A glutamate on one strand of the target, a DUF2187 domain-containing protein, offers an antibody a negative charge, a short carbon stalk to rest against and a backbone open to hydrogen bonding. Our binder is an antibody Fv that covers it. All structures and outcomes here come from computation, not experiment.

Target: MLNIEVGKSYICKPIGVTNEVVGYIEHTYTNTAVVLVESYEQCDHFVIDEKQFRVLVKLTDIYAPVEMVS

Starting antibody: VH: QVQLVQSGAEVKKPGSSVKVSCKASGGTFSDYFFSWVRQAPGQGLEYLGYINPQIGLTRYNQKFKGRVTITADKSTSTAYMELSSLRSEDTAVYYCARSYIGVLSLRGLDYWGQGTMVTVSS VL: DVVMTQSPLSLPVTLGQPASISCRSSQSVYHEYLGNLLYWFQQRPGQSPRRLIYKASNRASGVPDRFSGSGSGTDFTLKISRVEAEDVGVYYCMQSLQLPPTFGQGTKLEIK

Modelled complex:
């Protein structure tokens, strides 16, 4: 069971985004989290930019921590 | 043509601060993370931290205990690194380097600046 | 911090002969979703580092195909199939799985 922490980054699959992203957890709710997108596929740029880099992710679609993105 | 051009060499006294600039050209500034890496004379490489200018997020090597501050100015396409409370062991060449922000692109530090020598002596 | 250990630290090679550099990490640098977060850099005398290999085995753009990377988990190798005079310099491995990213000590390649 993944323990999701505000202020940590994870690879996840956001609602309404085609590909996975790496992003930083800003808030958690009961079943979802708000994720600030740090890294993403170029083909998703337009969608992510429209969301101002903040995407909603089901907690079950947060897969693994990512400590460094480079 | 990608270029990272750093500010000139600095000679500093112990206890002071230094701020090194890194001006990027070629490509879109906000599509990249900007990292800082140093190399003491005759030594290997040591990572200091990075900034994601798109969202303003920074991450630091905790070895420096808040002595390092990394910032970016998107309007001038310039990243900065400030190191405070300087000691003689901080004498090194300081490099900026960039990496593309794409998840599939985790291709590492693809372009490096020319380096900035910082000498700390009394 | 993840400790990166390179061997050899000094590597004299005859021009045109192969060279091999080992990098070993104190813990796995493998991410189940992102792969082996292991990179190789070349630093020629008096120059900034240059990326050669990313994610263990991928050659960076503009890097000659005589350079190749292999390995997984904790053990990685950089190979140069035929050393040329321009290959003189110090080679570093780096992991980026954990903060801070850490470098090996470097391997100085010289022509005999």
């Amino acid at each position: 069971m993944l323990n999701i922490e505000v202020g940590k980054s994870y690879i996840c699959k956001p609602i309404g985004v085609t590909n996975e992203v790496v992003g930083y957890i800003e808030h958690t709710y009961t079943n979802t989290a708000v994720v600030l997108v740090e890294s993403y596929e170029q083909c998703d740029h337009f969608v992510i930019d429209e969301k101002q880099f903040r995407v909603l992710v089901k907690l079950t679609d947060i897969y693994a921590p990512v400590e460094m993105v480079s | 043509q990608v270029q990272l051009v750093q500010s000139g060499a600095e000679v500093k006294k112990p206890g002071s601060s230094v701020k090194v600039s890194c001006k990027a050209s070629g490509g879109t500034f906000s599509d990249y993370f900007f990292s800082w890496v140093r190399q003491a004379p005759g030594q290997g490489l040591e990572y200091l931290g990075y900034i994601n200018p798109q969202i303003g997020l920074t991450r630091y090597n905790q070895k420096f205990k808040g002595r390092v501050t990394i910032t970016a100015d998107k309007s001038t396409s310039t990243a900065y690194m400030e190191l405070s409370s300087l000691r003689s062991e901080d004498t090194a060449v300081y490099y900026c380097a960039r990496s593309y922000i794409g998840v599939l692109s985790l291709r590492g530090l693809d372009y490096w600046g020319q380096g900035t020598m910082v000498t700390v002596s009394s | 911090d993840v400790v990166m250990t390179q061997s050899p630290l000094s590597l004299p090679v005859t021009l045109g002969q192969p060279a091999s550099i080992s990098c070993r990490s104190s813990q796995s640098v493998y991410h189940e979703y992102l792969g082996n977060l292991l990179y190789w850099f070349q630093q020629r005398p008096g120059q900034s580092p240059r990326r050669l290999i990313y994610k263990a085995s991928n050659r960076a753009s503009g890097v000659p195909d005589r350079f190749s990377g292999s390995g997984s988990g904790t053990d990685f190798t950089l190979k140069i199939s035929r050393v040329e005079a321009e290959d003189v310099g110090v080679y570093y491995c780096m992991q980026s799985l954990q903060l801070p990213p850490t470098f090996g000590q470097g391997t100085k390649l010289e022509i005999k």

Numbering runs sequentially along each chain. Antibody residues carry H: (heavy) or L: (light); target residues, like that glutamate, E38, have no prefix. Each mutant is compared with the parent sequence, the best design so far.

Problem: In CDR-L1, L:H31 hydrogen-bonds to the P65 backbone; in CDR-L3, L:Q98 grazes E67 and M68. What is the verdict on L:H31F+L:Q98F?

Solution: Strongly detrimental, by prediction. The mutant cannot be placed reliably on the target, so its contacts are unknown. Phenylalanine cannot supply histidine's hydrogen bond, but either mutation could be responsible.

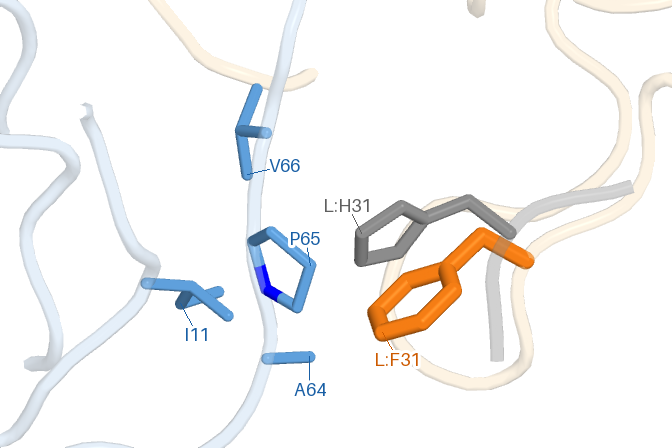
L:H31F is overlaid on the earlier pose near A64, P65 and V66, with the old side chain gray, the new one orange and target residues blue. Here and below, any dashes link polar atoms that lie close in one sampled model; only those that persist from model to model count as bonds in the text.

Problem: H:G102 in CDR-H3 only brushes S39 and Y40. Does H:G102S help or hurt?

Solution: It is predicted to help, and joins the parent sequence. Serine hydrogen-bonds to E41, probably the source of the gain, since glycine has no side chain to offer that acid.

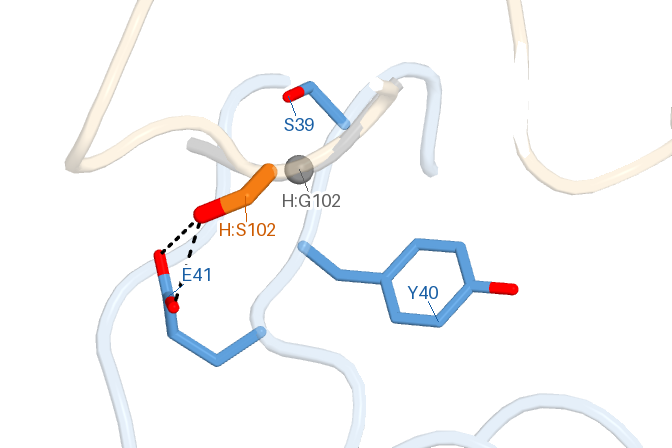
H:G102S is shown with S39, Y40 and E41.

Problem: H:F33 in CDR-H1 rests against E38 and V69. Does H:F33Y compromise recognition of the target?

Solution: Yes, modelled recognition is compromised. Tyrosine bonds to S39 and the E38 backbone, but the backbones of H:V103 and H:L104 lose their bonds to S39 and E41. The added hydroxyl may not fit without shifting its surroundings.

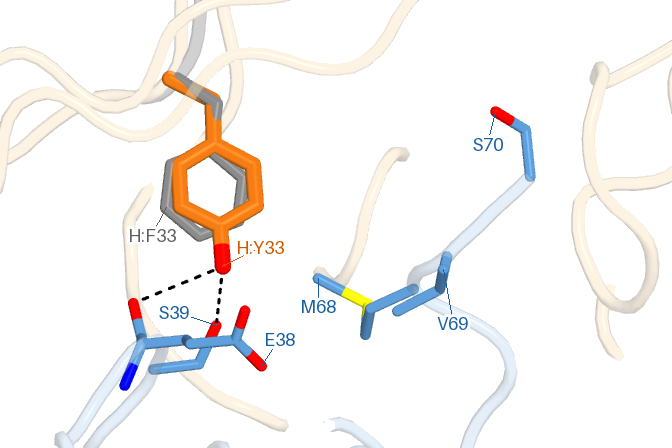
H:F33Y appears with E38, S39, M68 and V69.

Problem: L:S96 in CDR-L3 lightly touches M68 and S70. Does L:S96A undermine what the parent sequence does well?

Solution: No, it keeps pace in the prediction, though it is not retained. Alanine still grazes M68, and the hydroxyl seems dispensable.

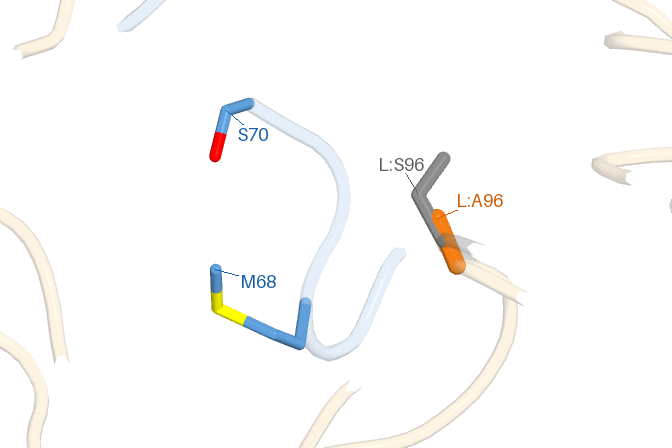
L:S96A is shown with M68 and S70.

Problem: H:Q54 in CDR-H2 lies against F53. What is the verdict on H:Q54Y?

Solution: Detrimental, as computed. Tyrosine keeps the F53 contact and adds a hydrogen bond to D49, so the contacts do not explain the decline.

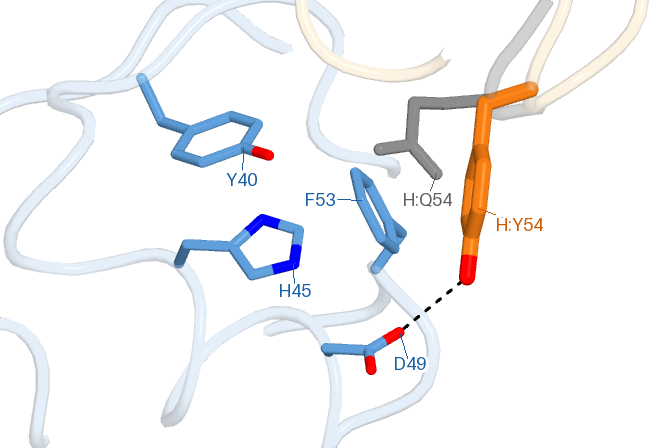
H:Q54Y appears with Y40, H45, D49 and F53.

Problem: H:L106 in CDR-H3 packs against V69. Does H:L106N help or hurt?

Solution: It helps in the model and is carried forward. Asparagine only skims V69 and S70, while H:Y50 now meets V69 and H:Q54 bonds to Y40. A polar side chain may better suit the end of the target chain.

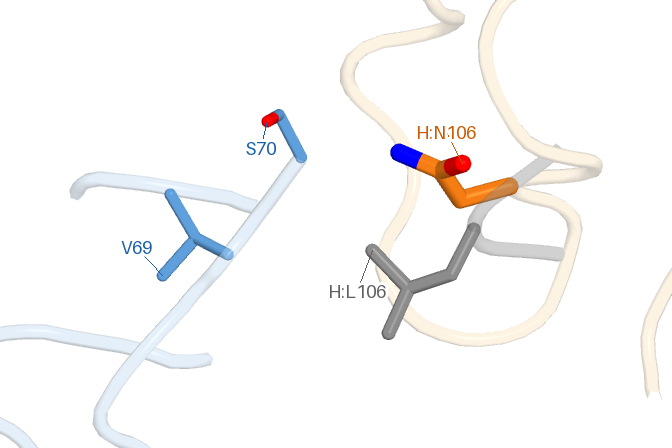
H:L106N is shown with V69 and S70.

Problem: In this parent sequence, H:F33 contacts V69 and S70. Does H:F33Y compromise recognition here?

Solution: Yes, predicted recognition suffers again. Tyrosine bonds to the E38 backbone and keeps V69, but leaves S70. The new bond apparently does not repay the cost of accommodating the hydroxyl.

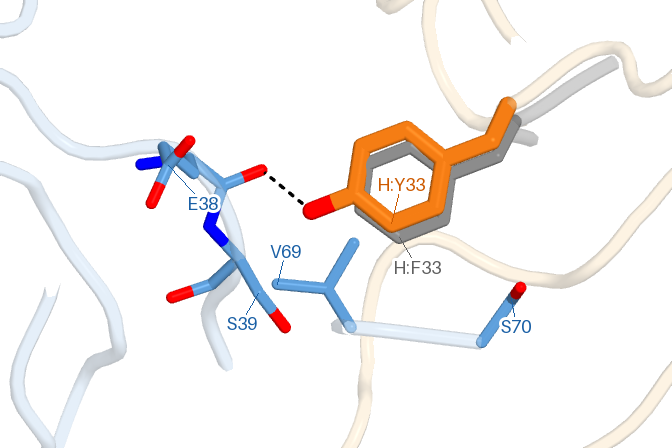
H:F33Y appears with E38, S39, V69 and S70.

Problem: H:R59 in CDR-H2 forms a salt bridge with E38 and a hydrogen bond to S9. Does H:R59Y undermine the parent sequence's strengths?

Solution: Yes, severely, according to the prediction. Tyrosine finds no stable partner, and packing is lost between H:I55 and E38 and between L:P101 and M68. A neutral ring presumably cannot replace arginine's charge and flexible reach.

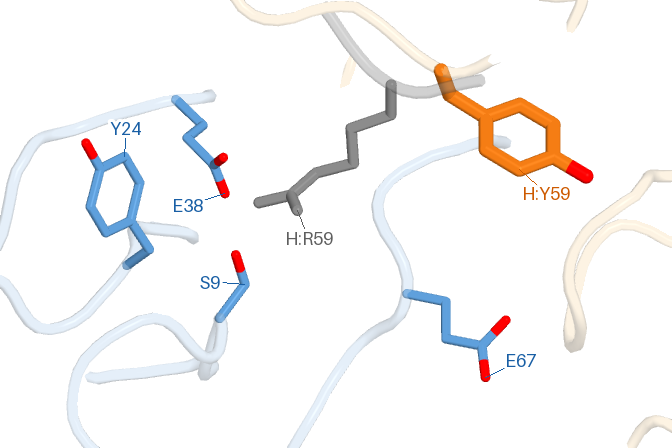
H:R59Y is shown with S9, Y24, E38 and E67.

Problem: H:L57 in CDR-H2 leans on E38; H:L104 in CDR-H3 holds E41 through packing and a backbone hydrogen bond. What is the verdict on H:L57M+H:L104N?

Solution: Beneficial in the model, so both enter the parent sequence. Those contacts persist, methionine also reaches Y24, and asparagine adds a side-chain bond to E41. Either addition could explain the gain.

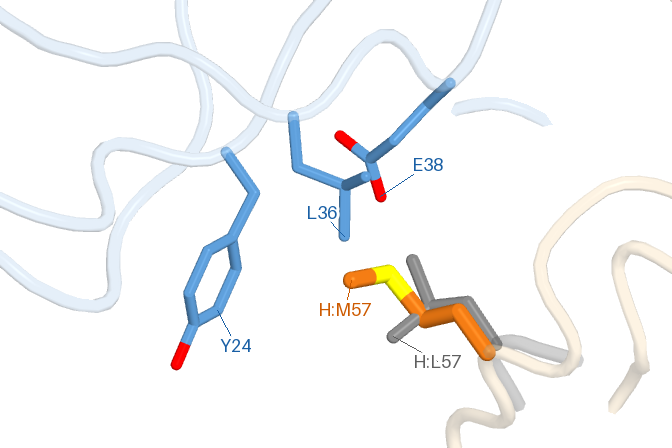
H:L57M appears with Y24, L36 and E38.

Problem: H:M57 touches Y24 and E38, and L:Q98 now rests on E67. Does H:M57W+L:Q98Y help or hurt?

Solution: It is predicted to hurt badly. Tryptophan keeps Y24 but trades E38 for L36. Tyrosine covers M68, V69 and S70, while H:F33 loses V69 and H:Y50 moves from M68 and V69 to E67. The bulky rings may displace the target's tail, though their effects cannot be separated.

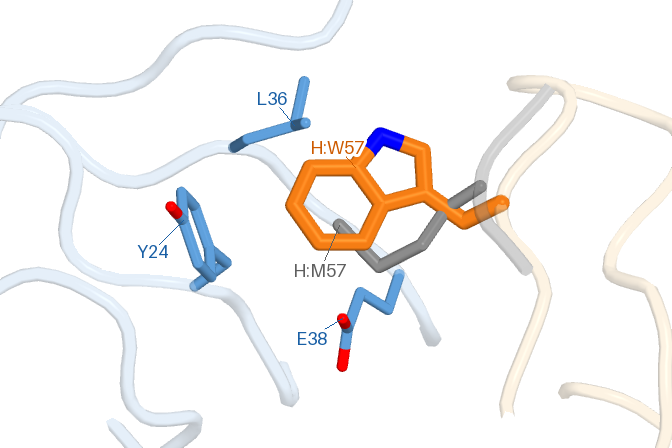
H:M57W is shown with Y24, L36 and E38.

Problem: H:F33 contacts V69 and S70; H:Y50 in CDR-H2 contacts M68 and V69. Does H:F33Y+H:Y50N compromise recognition?

Solution: No, computed recognition improves, and both are kept. H:Y33 bonds to S39 and the E38 backbone while still touching V69, and H:N50 bonds to the V69 backbone. Since H:F33Y alone is unfavorable, the smaller residue at H:50 may make room for it, although H:Y50N is never tested alone.

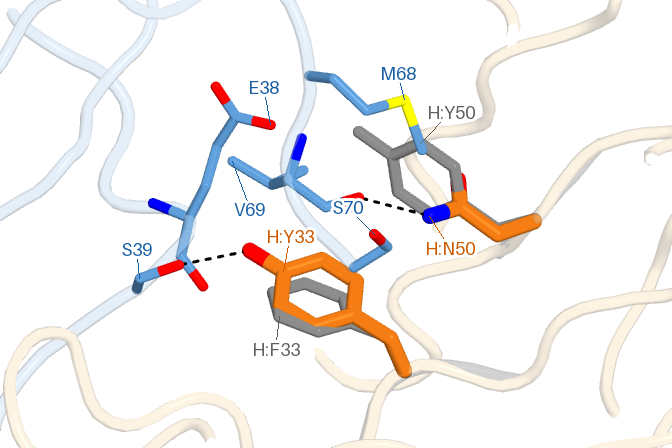
H:F33Y+H:Y50N appears with E38, S39, M68, V69 and S70.

Problem: H:N50 hydrogen-bonds to the V69 backbone. Does H:N50F undermine what the parent sequence achieves?

Solution: Yes, the model says it does. Phenylalanine packs against M68 but gives up that bond, and H:Y47 and H:R59 lose touch with M68. This fits the idea that a ring here crowds the site when H:Y33 is present.

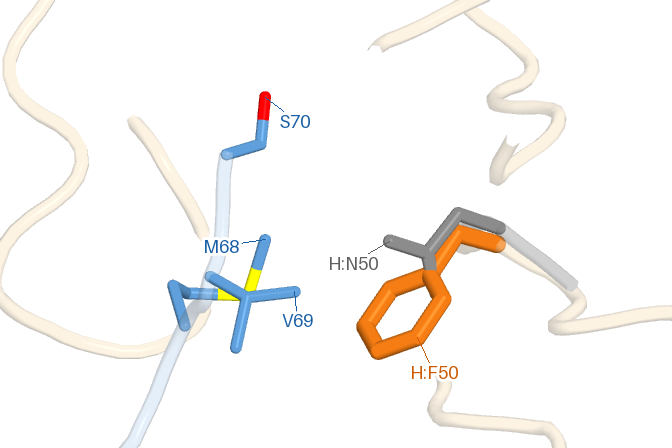
H:N50F is shown with M68, V69 and S70.

Problem: H:Y100 in CDR-H3 now makes only glancing contact with Q42. What is the verdict on H:Y100F?

Solution: Neutral, by prediction, so tyrosine stays. Phenylalanine settles against Q42, and the missing hydroxyl seems to matter little.

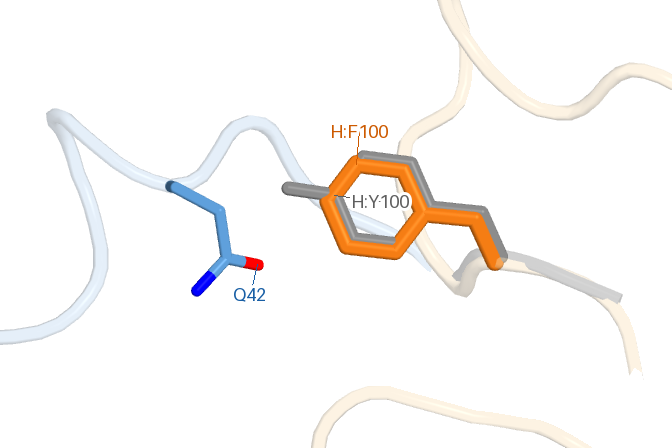
H:Y100F appears with Q42.

Problem: H:S102 and H:N104 both hydrogen-bond to E41, which H:N104 also packs against. Does H:S102P+H:N104L help or hurt?

Solution: It hurts greatly in the computation. Proline merely rests on E41, leucine scarcely reaches E20 and E41, and backbone bonds from H:I101 to Y40 and H:V103 to E41 disappear. Earlier parent sequences tolerate H:L104, which casts suspicion on the rigid, donor-free proline without proving the case.

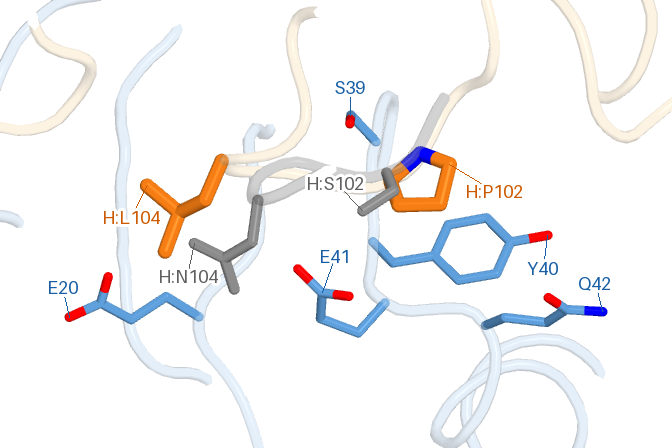
H:S102P+H:N104L is shown with E20, S39, Y40 and E41.

Problem: H:N104 engages E41 through both backbone and side chain. Does H:N104K compromise recognition?

Solution: No, predicted recognition is about the same, and asparagine stays. Lysine keeps the packing and backbone bond at E41, while its side chain bonds to N19 instead, perhaps an even exchange.

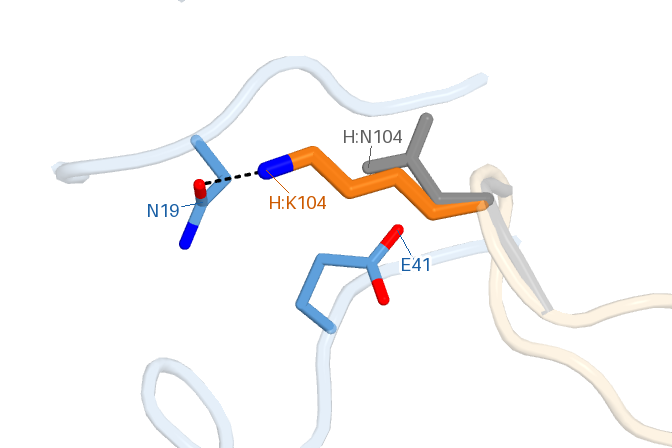
H:N104K appears with N19 and E41.

Problem: H:I55 in CDR-H2 nestles among L36, E38 and F53. Does H:I55T undermine what the parent sequence does well?

Solution: Yes, and the predicted loss is large. Threonine hardly touches L36, V37 and F53, and H:I101 loses its backbone bond to Y40. Threonine is probably too small and polar for this largely hydrophobic patch.

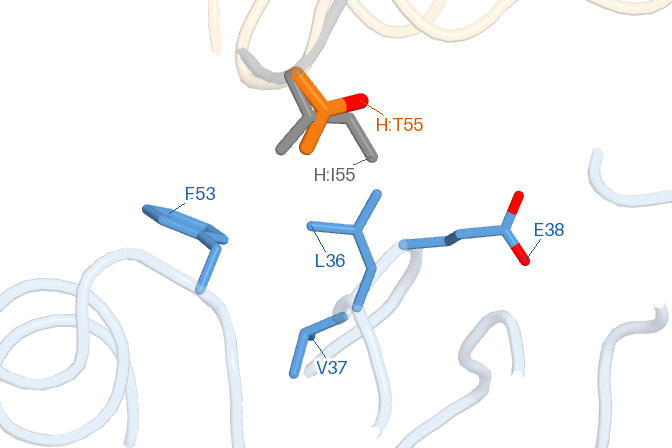
H:I55T is shown with L36, V37, E38 and F53.

The best design carries H:F33Y+H:Y50N+H:L57M+H:G102S+H:L104N+H:L106N. It is predicted to be far better than the start, with a confidently modelled interface.

Final antibody: VH: QVQLVQSGAEVKKPGSSVKVSCKASGGTFSDYYFSWVRQAPGQGLEYLGNINPQIGMTRYNQKFKGRVTITADKSTSTAYMELSSLRSEDTAVYYCARSYISVNSNRGLDYWGQGTMVTVSS VL: DVVMTQSPLSLPVTLGQPASISCRSSQSVYHEYLGNLLYWFQQRPGQSPRRLIYKASNRASGVPDRFSGSGSGTDFTLKISRVEAEDVGVYYCMQSLQLPPTFGQGTKLEIK

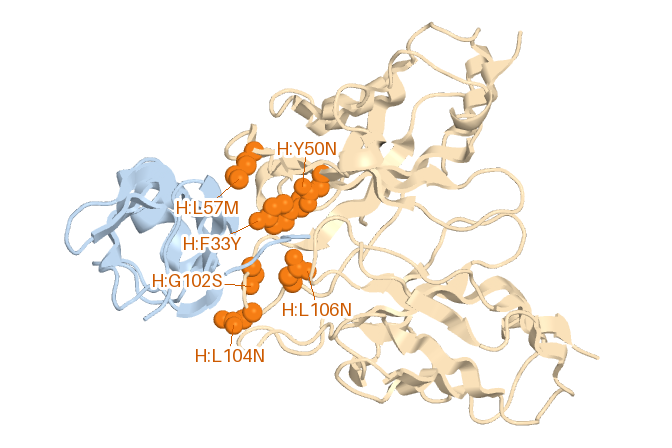
The whole final complex shows the target in pale blue, the antibody in pale orange and the mutated side chains as orange spheres.

What, then, does this target want? Around E38, the predictions favor a long, positive arginine at H:59 and a hydrophobic isoleucine at H:55 against L36 and F53, with flexible methionine accepted at H:57. Along S39 to E41, they favor a CDR-H3 backbone free to hydrogen-bond and a small donor, serine, at H:102; asparagine and lysine serve about equally at H:104. Beside V69 and S70, they favor small polar amides at H:50 and H:106, which bond to the target's backbone in the final model. Tyrosine at H:33 is favored only alongside H:N50. The unchanged light chain holds P65 to M68.

The predictions disfavor removing the charge at H:59, a small polar residue at H:55, tyrosine at H:54 and a ring at H:50 together with H:Y33. Proline at H:102 and the aromatic replacements at H:57, L:31 and L:98 also look risky, though that evidence comes only from paired mutations.